# A minibinder for the ATP-cone domain of NrdR

The target was the ATP-cone domain of NrdR, a transcriptional repressor from Clostridium botulinum. Its site was a largely hydrophobic helical face, bordered by a strand and loops bearing charged side chains.

Target sequence: VLVVKKDLTRENFNKEKIINGLIIACQKRPVSRKQIEDIAYEIEKSISNRMVTEIASKDIGEMIMDKLKQVDEISYVRFASVYRQFKDINT

Starting binder, a helical protein of 67 residues: SEEERERKVEKSKKFVREYIEKFKEKGASEEEVLDDIDFLIGMAKFFVEDGALDPEVVDFIEKLRAQ

All structures and effects on binding here were computed by a model, and none was measured. Each variant was made from, and compared with, the best design so far, called the reference. Mutations always belonged to the binder, and their contact partners to the target.

## Helix 2 and the target's helical face

The first variant combined D38T, F39S and E49W. Asp38 had grazed the target's Gln27, Phe39 had packed on Ile24, Ala25, Arg78 and Val82, and Glu49 had bonded to Lys5 through the backbone and paired with Lys17. The set was predicted to destabilize the complex and was dropped. Thr38 met Gln27 and Trp49 spread across Val3, Glu11 and Ser57, but Ser39 left Arg78 and Val82. Its new hydrogen bonds to the target backbone probably could not replace the ring.

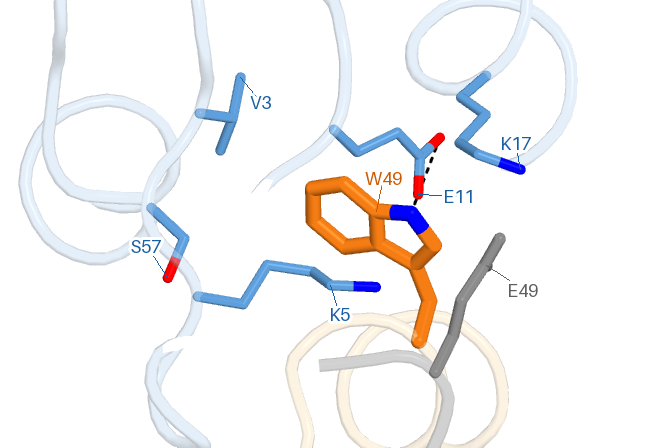
E49W beside target Val3, Lys5, Glu11, Lys17 and Ser57, with the old side chain gray, the new one orange and target residues blue. Throughout, dashed lines are the polar contacts of just the one model drawn; the text counts only contacts that most of the models share.

F47M replaced a ring lying on the target's Tyr83, Phe86 and Lys87. The model judged this variant more likely to bind, and it became the reference. Met47 kept the same partners, while the binder's Ser12 gained a hydrogen bond to Asn90 and its Met43 reached Ile24. A flexible side chain may have let the helices settle more closely.

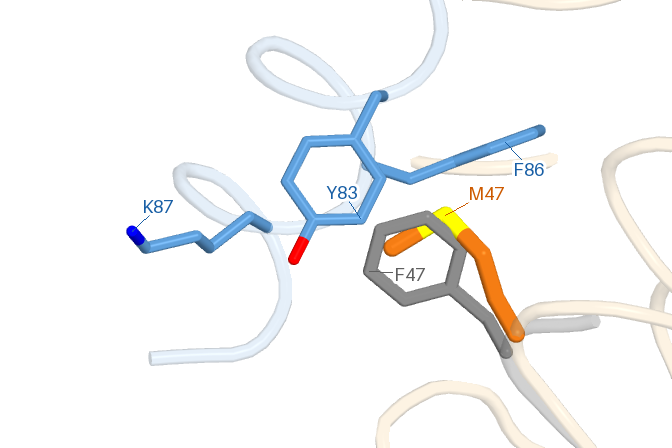
F47M with target Tyr83, Phe86 and Lys87.

Next came F46W and I61A. Phe46 had rested on the target's Lys17 and Gly21, whereas Ile61 had no steady contact. The pair was predicted to stabilize the complex and was carried forward. Trp46 extended from Gly21 to Ile24, Ile64, Phe79 and Tyr83 and hydrogen-bonded to the Lys17 backbone. The larger indole plausibly filled a hydrophobic pocket while satisfying its NH, although Ala61 could also have contributed.

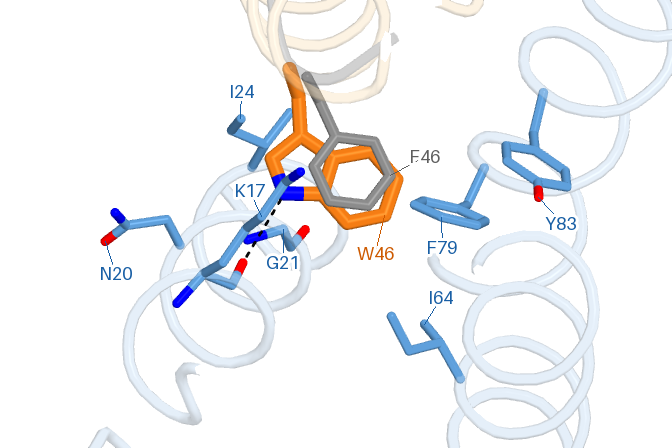
F46W among target Lys17, Asn20, Gly21, Ile24, Ile64, Phe79 and Tyr83.

## Helix 1 and the central pocket

K8N, F15S and W46I removed Lys8 from the target's Asn90, Phe15 from Val82, Gln85 and Phe86, and Trp46 from its pocket. By the model, this variant was far less likely to bind, and it was discarded. It could not be placed on the target with confidence, so new contacts were unknown. Losing two aromatic side chains at once was a likely cause.

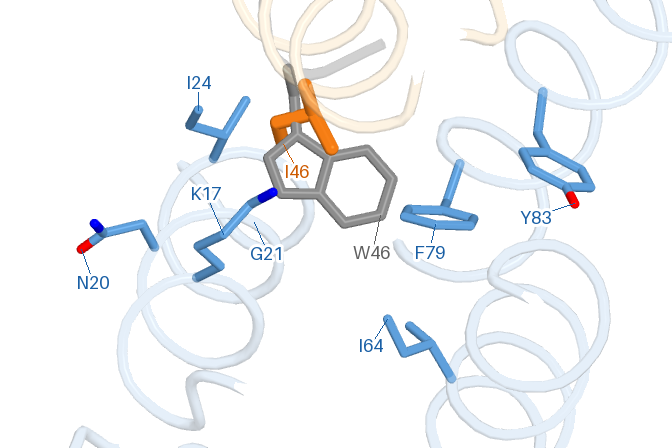
W46I with target Lys17, Gly21, Ile24, Ile64, Phe79 and Tyr83.

K11A and K14E changed Lys11, which leaned on the target's Ile89, and Lys14, which had no regular partner. Predicted stability stayed about level, so the reference stood. Ala11 only brushed Ile89 and Glu14 made no lasting contact, suggesting that neither lysine mattered much.

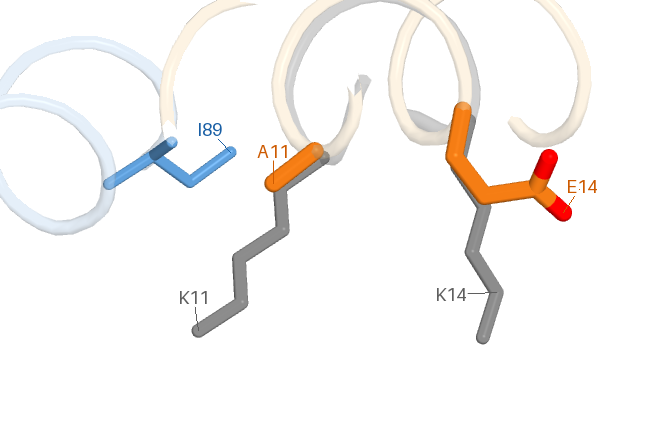
K11A and K14E with target Ile89.

## Both ends of helix 2 and the surface between

D35Q, E49S and V57S were tested together. Asp35 had made a salt bridge with the target's Lys28 and a backbone hydrogen bond to Gln27; Glu49 had bonded to Lys5, and Val57 had touched Phe86. A large destabilization was predicted, and none was kept. Gln35 merely packed on Lys28, Ser49 made backbone bonds to Lys5 and Lys17, and the binder's Ser57 left Phe86. Removing acids near lysines and putting a polar group at a hydrophobic position could both have been costly.

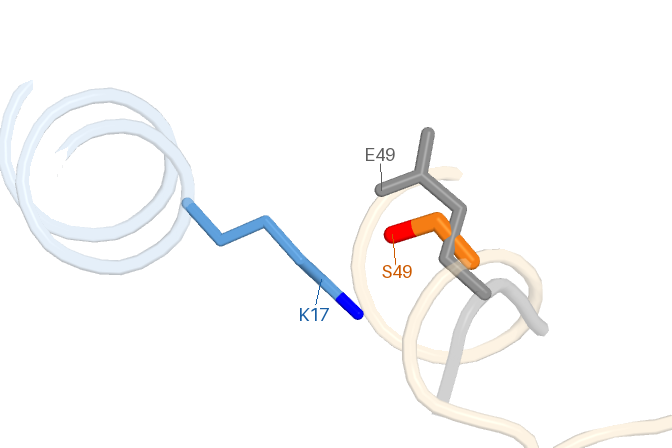
E49S with target Lys17.

In F39D, L40Y and A44I, the outgoing Phe39 had covered the target's Ile24, Gln27, Arg78 and Val82, Leu40 had touched Val82 and Phe86, and Ala44 had grazed Phe86. Binding became much less likely by the model, leaving the reference in place. Asp39 formed salt bridges with Lys28 and Arg78, Tyr40 kept Val82, and Ile44 met Phe86, but the binder's Phe15 lost Val82 and Phe86. The new charge pairs apparently did not repay the disturbed hydrophobic packing.

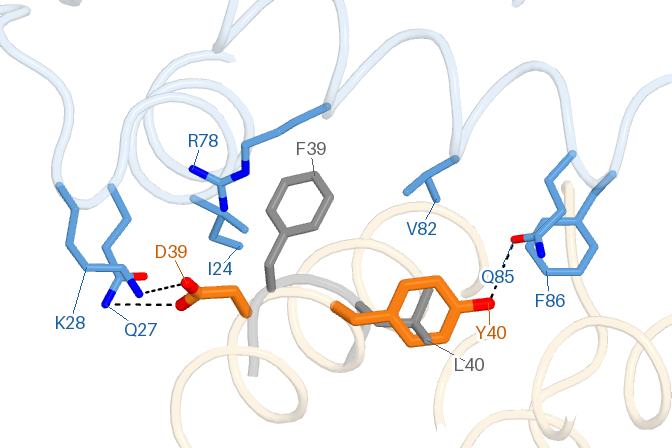
F39D and L40Y with target Ile24, Gln27, Lys28, Arg78, Val82 and Phe86.

E49D and D50E swapped neighboring acids. Glu49 had bonded to the target's Lys5, while Asp50 had made a backbone-to-backbone bond with Lys6, a salt bridge with Lys17 and a hydrogen bond to Ser57. The swap was predicted to destabilize the complex and was set aside. Asp49 took over Lys17, but Glu50 lost those bonds and lay near the like-charged Glu11. The extra methylene probably overshot a tight polar site.

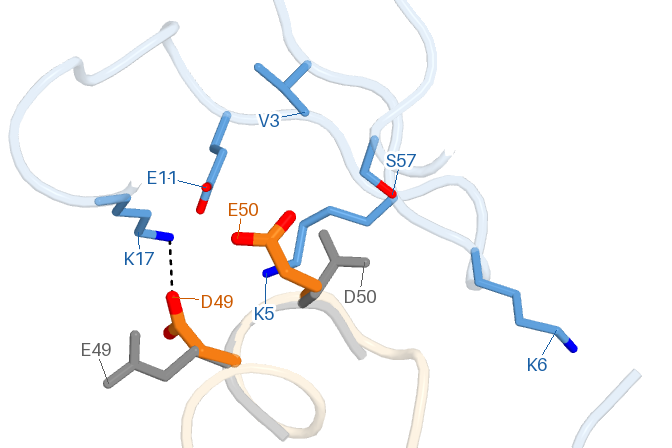
D50E and E49D with target Lys5, Lys6, Glu11, Lys17 and Ser57.

## The Asn90 edge and the pocket

K11R and S12T altered Lys11, against the target's Ile89, and Ser12, which touched Phe86 and hydrogen-bonded to Asn90. The model found binding about equally likely, and the reference was retained. Arg11 and Thr12 reproduced those contacts, as might be expected when charge and hydroxyl are conserved.

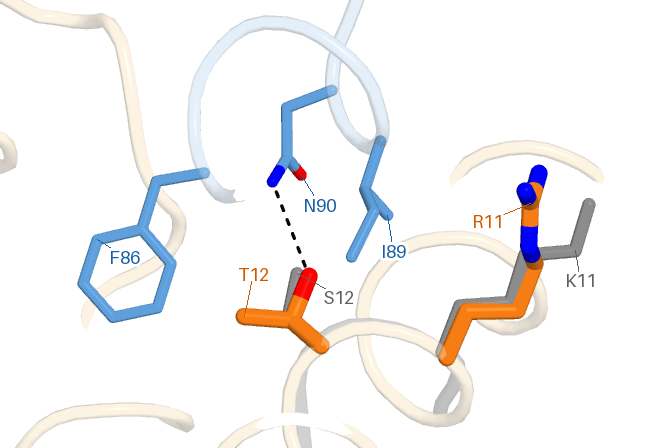
S12T and K11R with target Phe86, Ile89 and Asn90.

W46F alone returned phenylalanine to the pocket where Trp46 had reached the target's Ile24, Ile64, Phe79 and Tyr83. This reversion was less likely to bind, by the model, so tryptophan stayed. Phe46 touched only Gly21 and could not donate a hydrogen bond to the Lys17 backbone. The isolated change supported a role for the indole itself in the earlier gain.

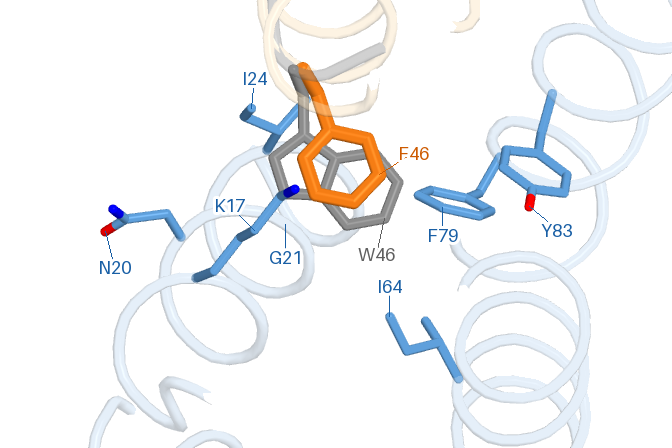
W46F among target Lys17, Gly21, Ile24, Ile64, Phe79 and Tyr83.

K11A returned with F23H and E62K. Of the old residues, only Lys11 had a steady partner, the target's Ile89. The three were predicted to stabilize the complex and gave the next reference. Ala11 skimmed Ile89, and His23 and Lys62 stayed clear of the target. The contacts did not explain the gain.

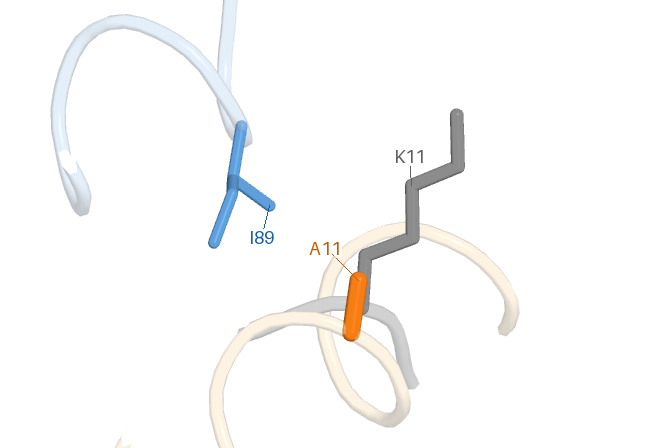
K11A with target Ile89.

## The Lys28 and Lys6 borders

A11L, D35F and F39T replaced Ala11 near the target's Ile89, Asp35 paired with Lys28, and Phe39 on Ile24, Arg78 and Val82. The model predicted a sharply destabilized complex, and the set was abandoned. Leu11 packed on Ile89 and Phe35 on Gln27, Lys28 and Arg78, but the salt bridge vanished and Thr39 held only Arg78. A ring at the border seemed a poor substitute for one over the hydrophobic face.

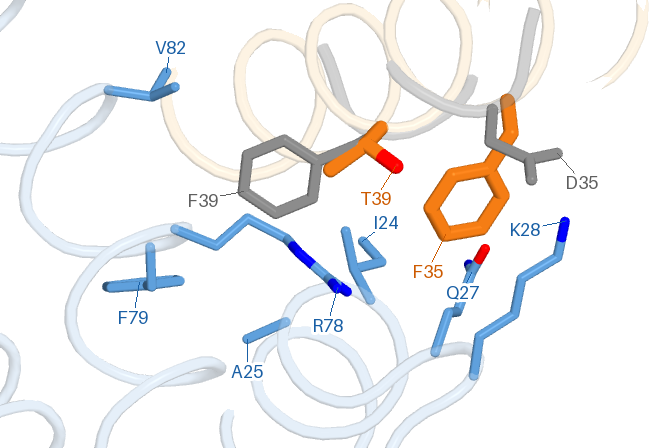
F39T and D35F with target Ile24, Gln27, Lys28, Arg78 and Val82.

K8E, D50N and A61L followed. Lys8 had touched the target's Asn90, Asp50 had bonded to Lys6 and Ser57, and Ala61 had no steady partner. Binding was less likely by the model, so the reference held. Glu8 still met Asn90 and Leu61 gained nothing, while Asn50 lost both bonds and only skirted Lys5, Glu11 and Lys17. This suggested that position 50 needed aspartate's charge as well as its length.

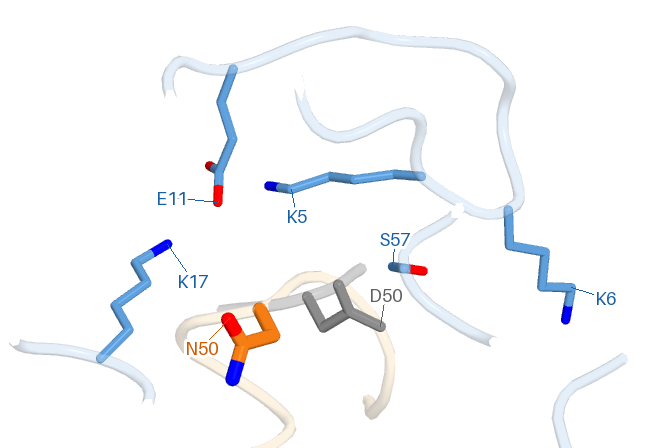
D50N with target Lys5, Lys6, Glu11, Lys17 and Ser57.

## The loop, helix 1 and the Val82 patch

D36A, V48A and L53I changed two helix 2 residues lacking steady contacts and the loop residue Leu53, which lay on the target's Phe86. Stabilization was predicted, and all three entered the reference. Ile53 touched Asn90 as well as Phe86, and the binder's Asp50 packed on Lys5. Isoleucine's branching may have fitted better, or the alanines may have favored the helix; the effects were not separated.

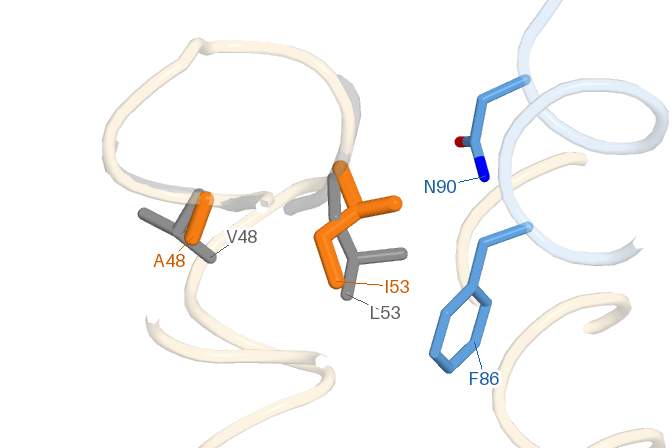
L53I and V48A with target Phe86 and Asn90.

F15M exchanged the ring covering the target's Val82, Gln85, Phe86 and Ile89. It was predicted to leave stability essentially unchanged and was not adopted. Met15 gave up Val82 but kept the rest, so hydrophobic bulk seemed sufficient here without aromaticity.

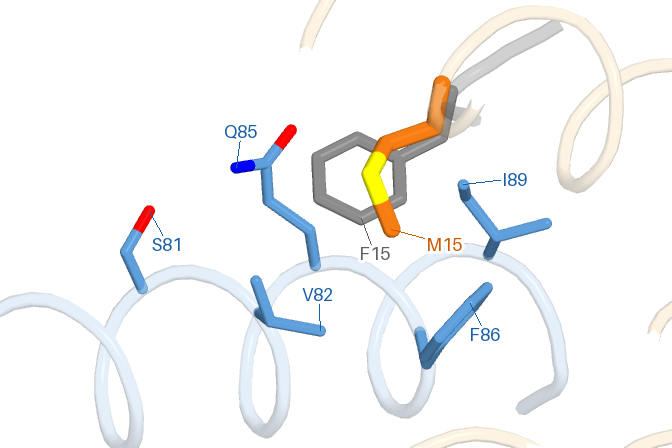
F15M with target Val82, Gln85, Phe86 and Ile89.

D38N, F39L and E49N altered Asp38 at the fringe of the target's Gln27, Phe39 on Ile24, Arg78 and Val82, and Glu49 at Lys5. The model rated binding far less likely, and the variant was dropped. Both asparagines preserved the old contacts, while Leu39 kept Ile24 and Arg78 but traded Val82 for Gln27. Leucine may have been too small, though the loss of two negative charges near a basic surface could also have mattered.

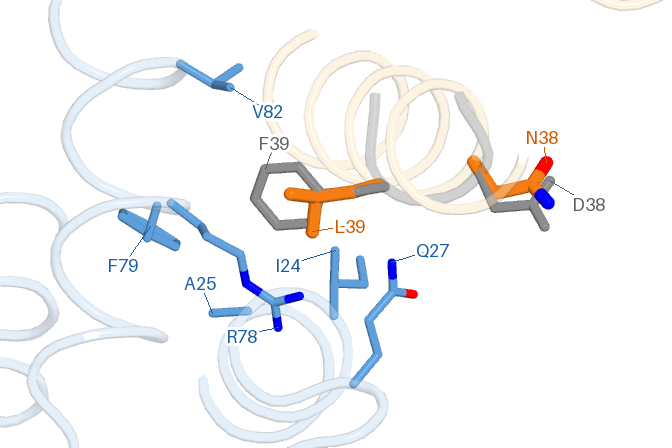
F39L and D38N with target Ile24, Gln27, Arg78 and Val82.

F15Y, Y19E and E49D changed Phe15 on the target's Val82, Gln85, Phe86 and Ile89, Tyr19 on Val82, and Glu49 at Lys5. Predicted stability hardly moved, and the reference remained. Tyr15 kept the ring's partners, Glu19 lost contact, and Asp49 added a salt bridge with Lys17. This tolerance pointed to D50E as the likelier problem in the earlier acid swap.

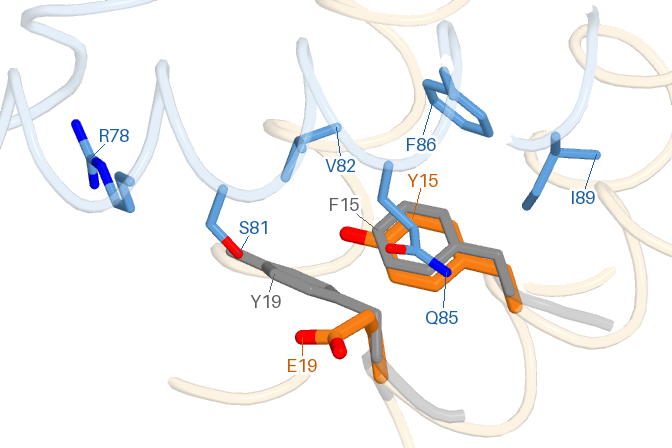
F15Y and Y19E with target Val82, Gln85, Phe86 and Ile89.

## What the target favored

The best design carried K11A, F23H, D36A, F46W, F47M, V48A, L53I, I61A and E62K. It had a confidently modelled interface and was predicted to be far more likely to bind than the start.

Final sequence: SEEERERKVEASKKFVREYIEKHKEKGASEEEVLDAIDFLIGMAKWMAEDGAIDPEVVDFAKKLRAQ

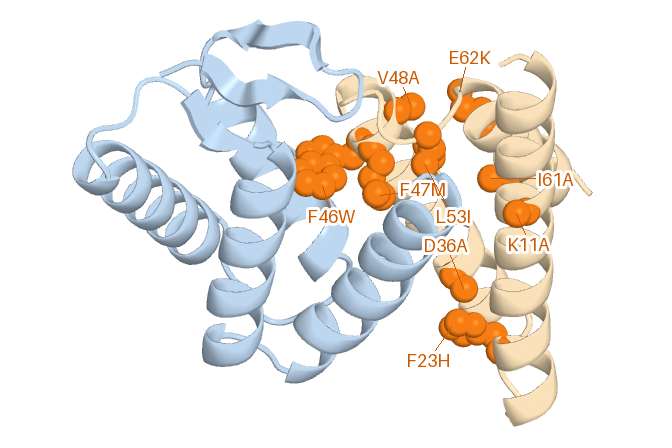
The whole final complex, with the target pale blue, the binder pale orange and side chains that differ from the start as orange spheres.

The predictions favored a hydrophobic center on helix 2. Trp46 filled the pocket lined by the target's Gly21, Ile24, Ile64, Phe79 and Tyr83, flanked by the binder's Met43 and Met47. Phe39 covered the target's Ile24 and Val82, and every variant replacing it fared worse, though always alongside other mutations. Around the target's Phe86, the model favored nonpolar binder residues such as Ile53 and Val57, and accepted phenylalanine, methionine or tyrosine at position 15.

At the borders, the predictions favored Asp35 facing the target's Lys28 and Asp50 among its Lys6, Lys17 and Ser57. Binder positions 11, 14 and 19 appeared permissive, and position 12 accepted either small hydroxyl side chain. The changes to avoid, by the model, were shrinking the rings at 39 and 46, neutralizing the border acids, and lengthening Asp50.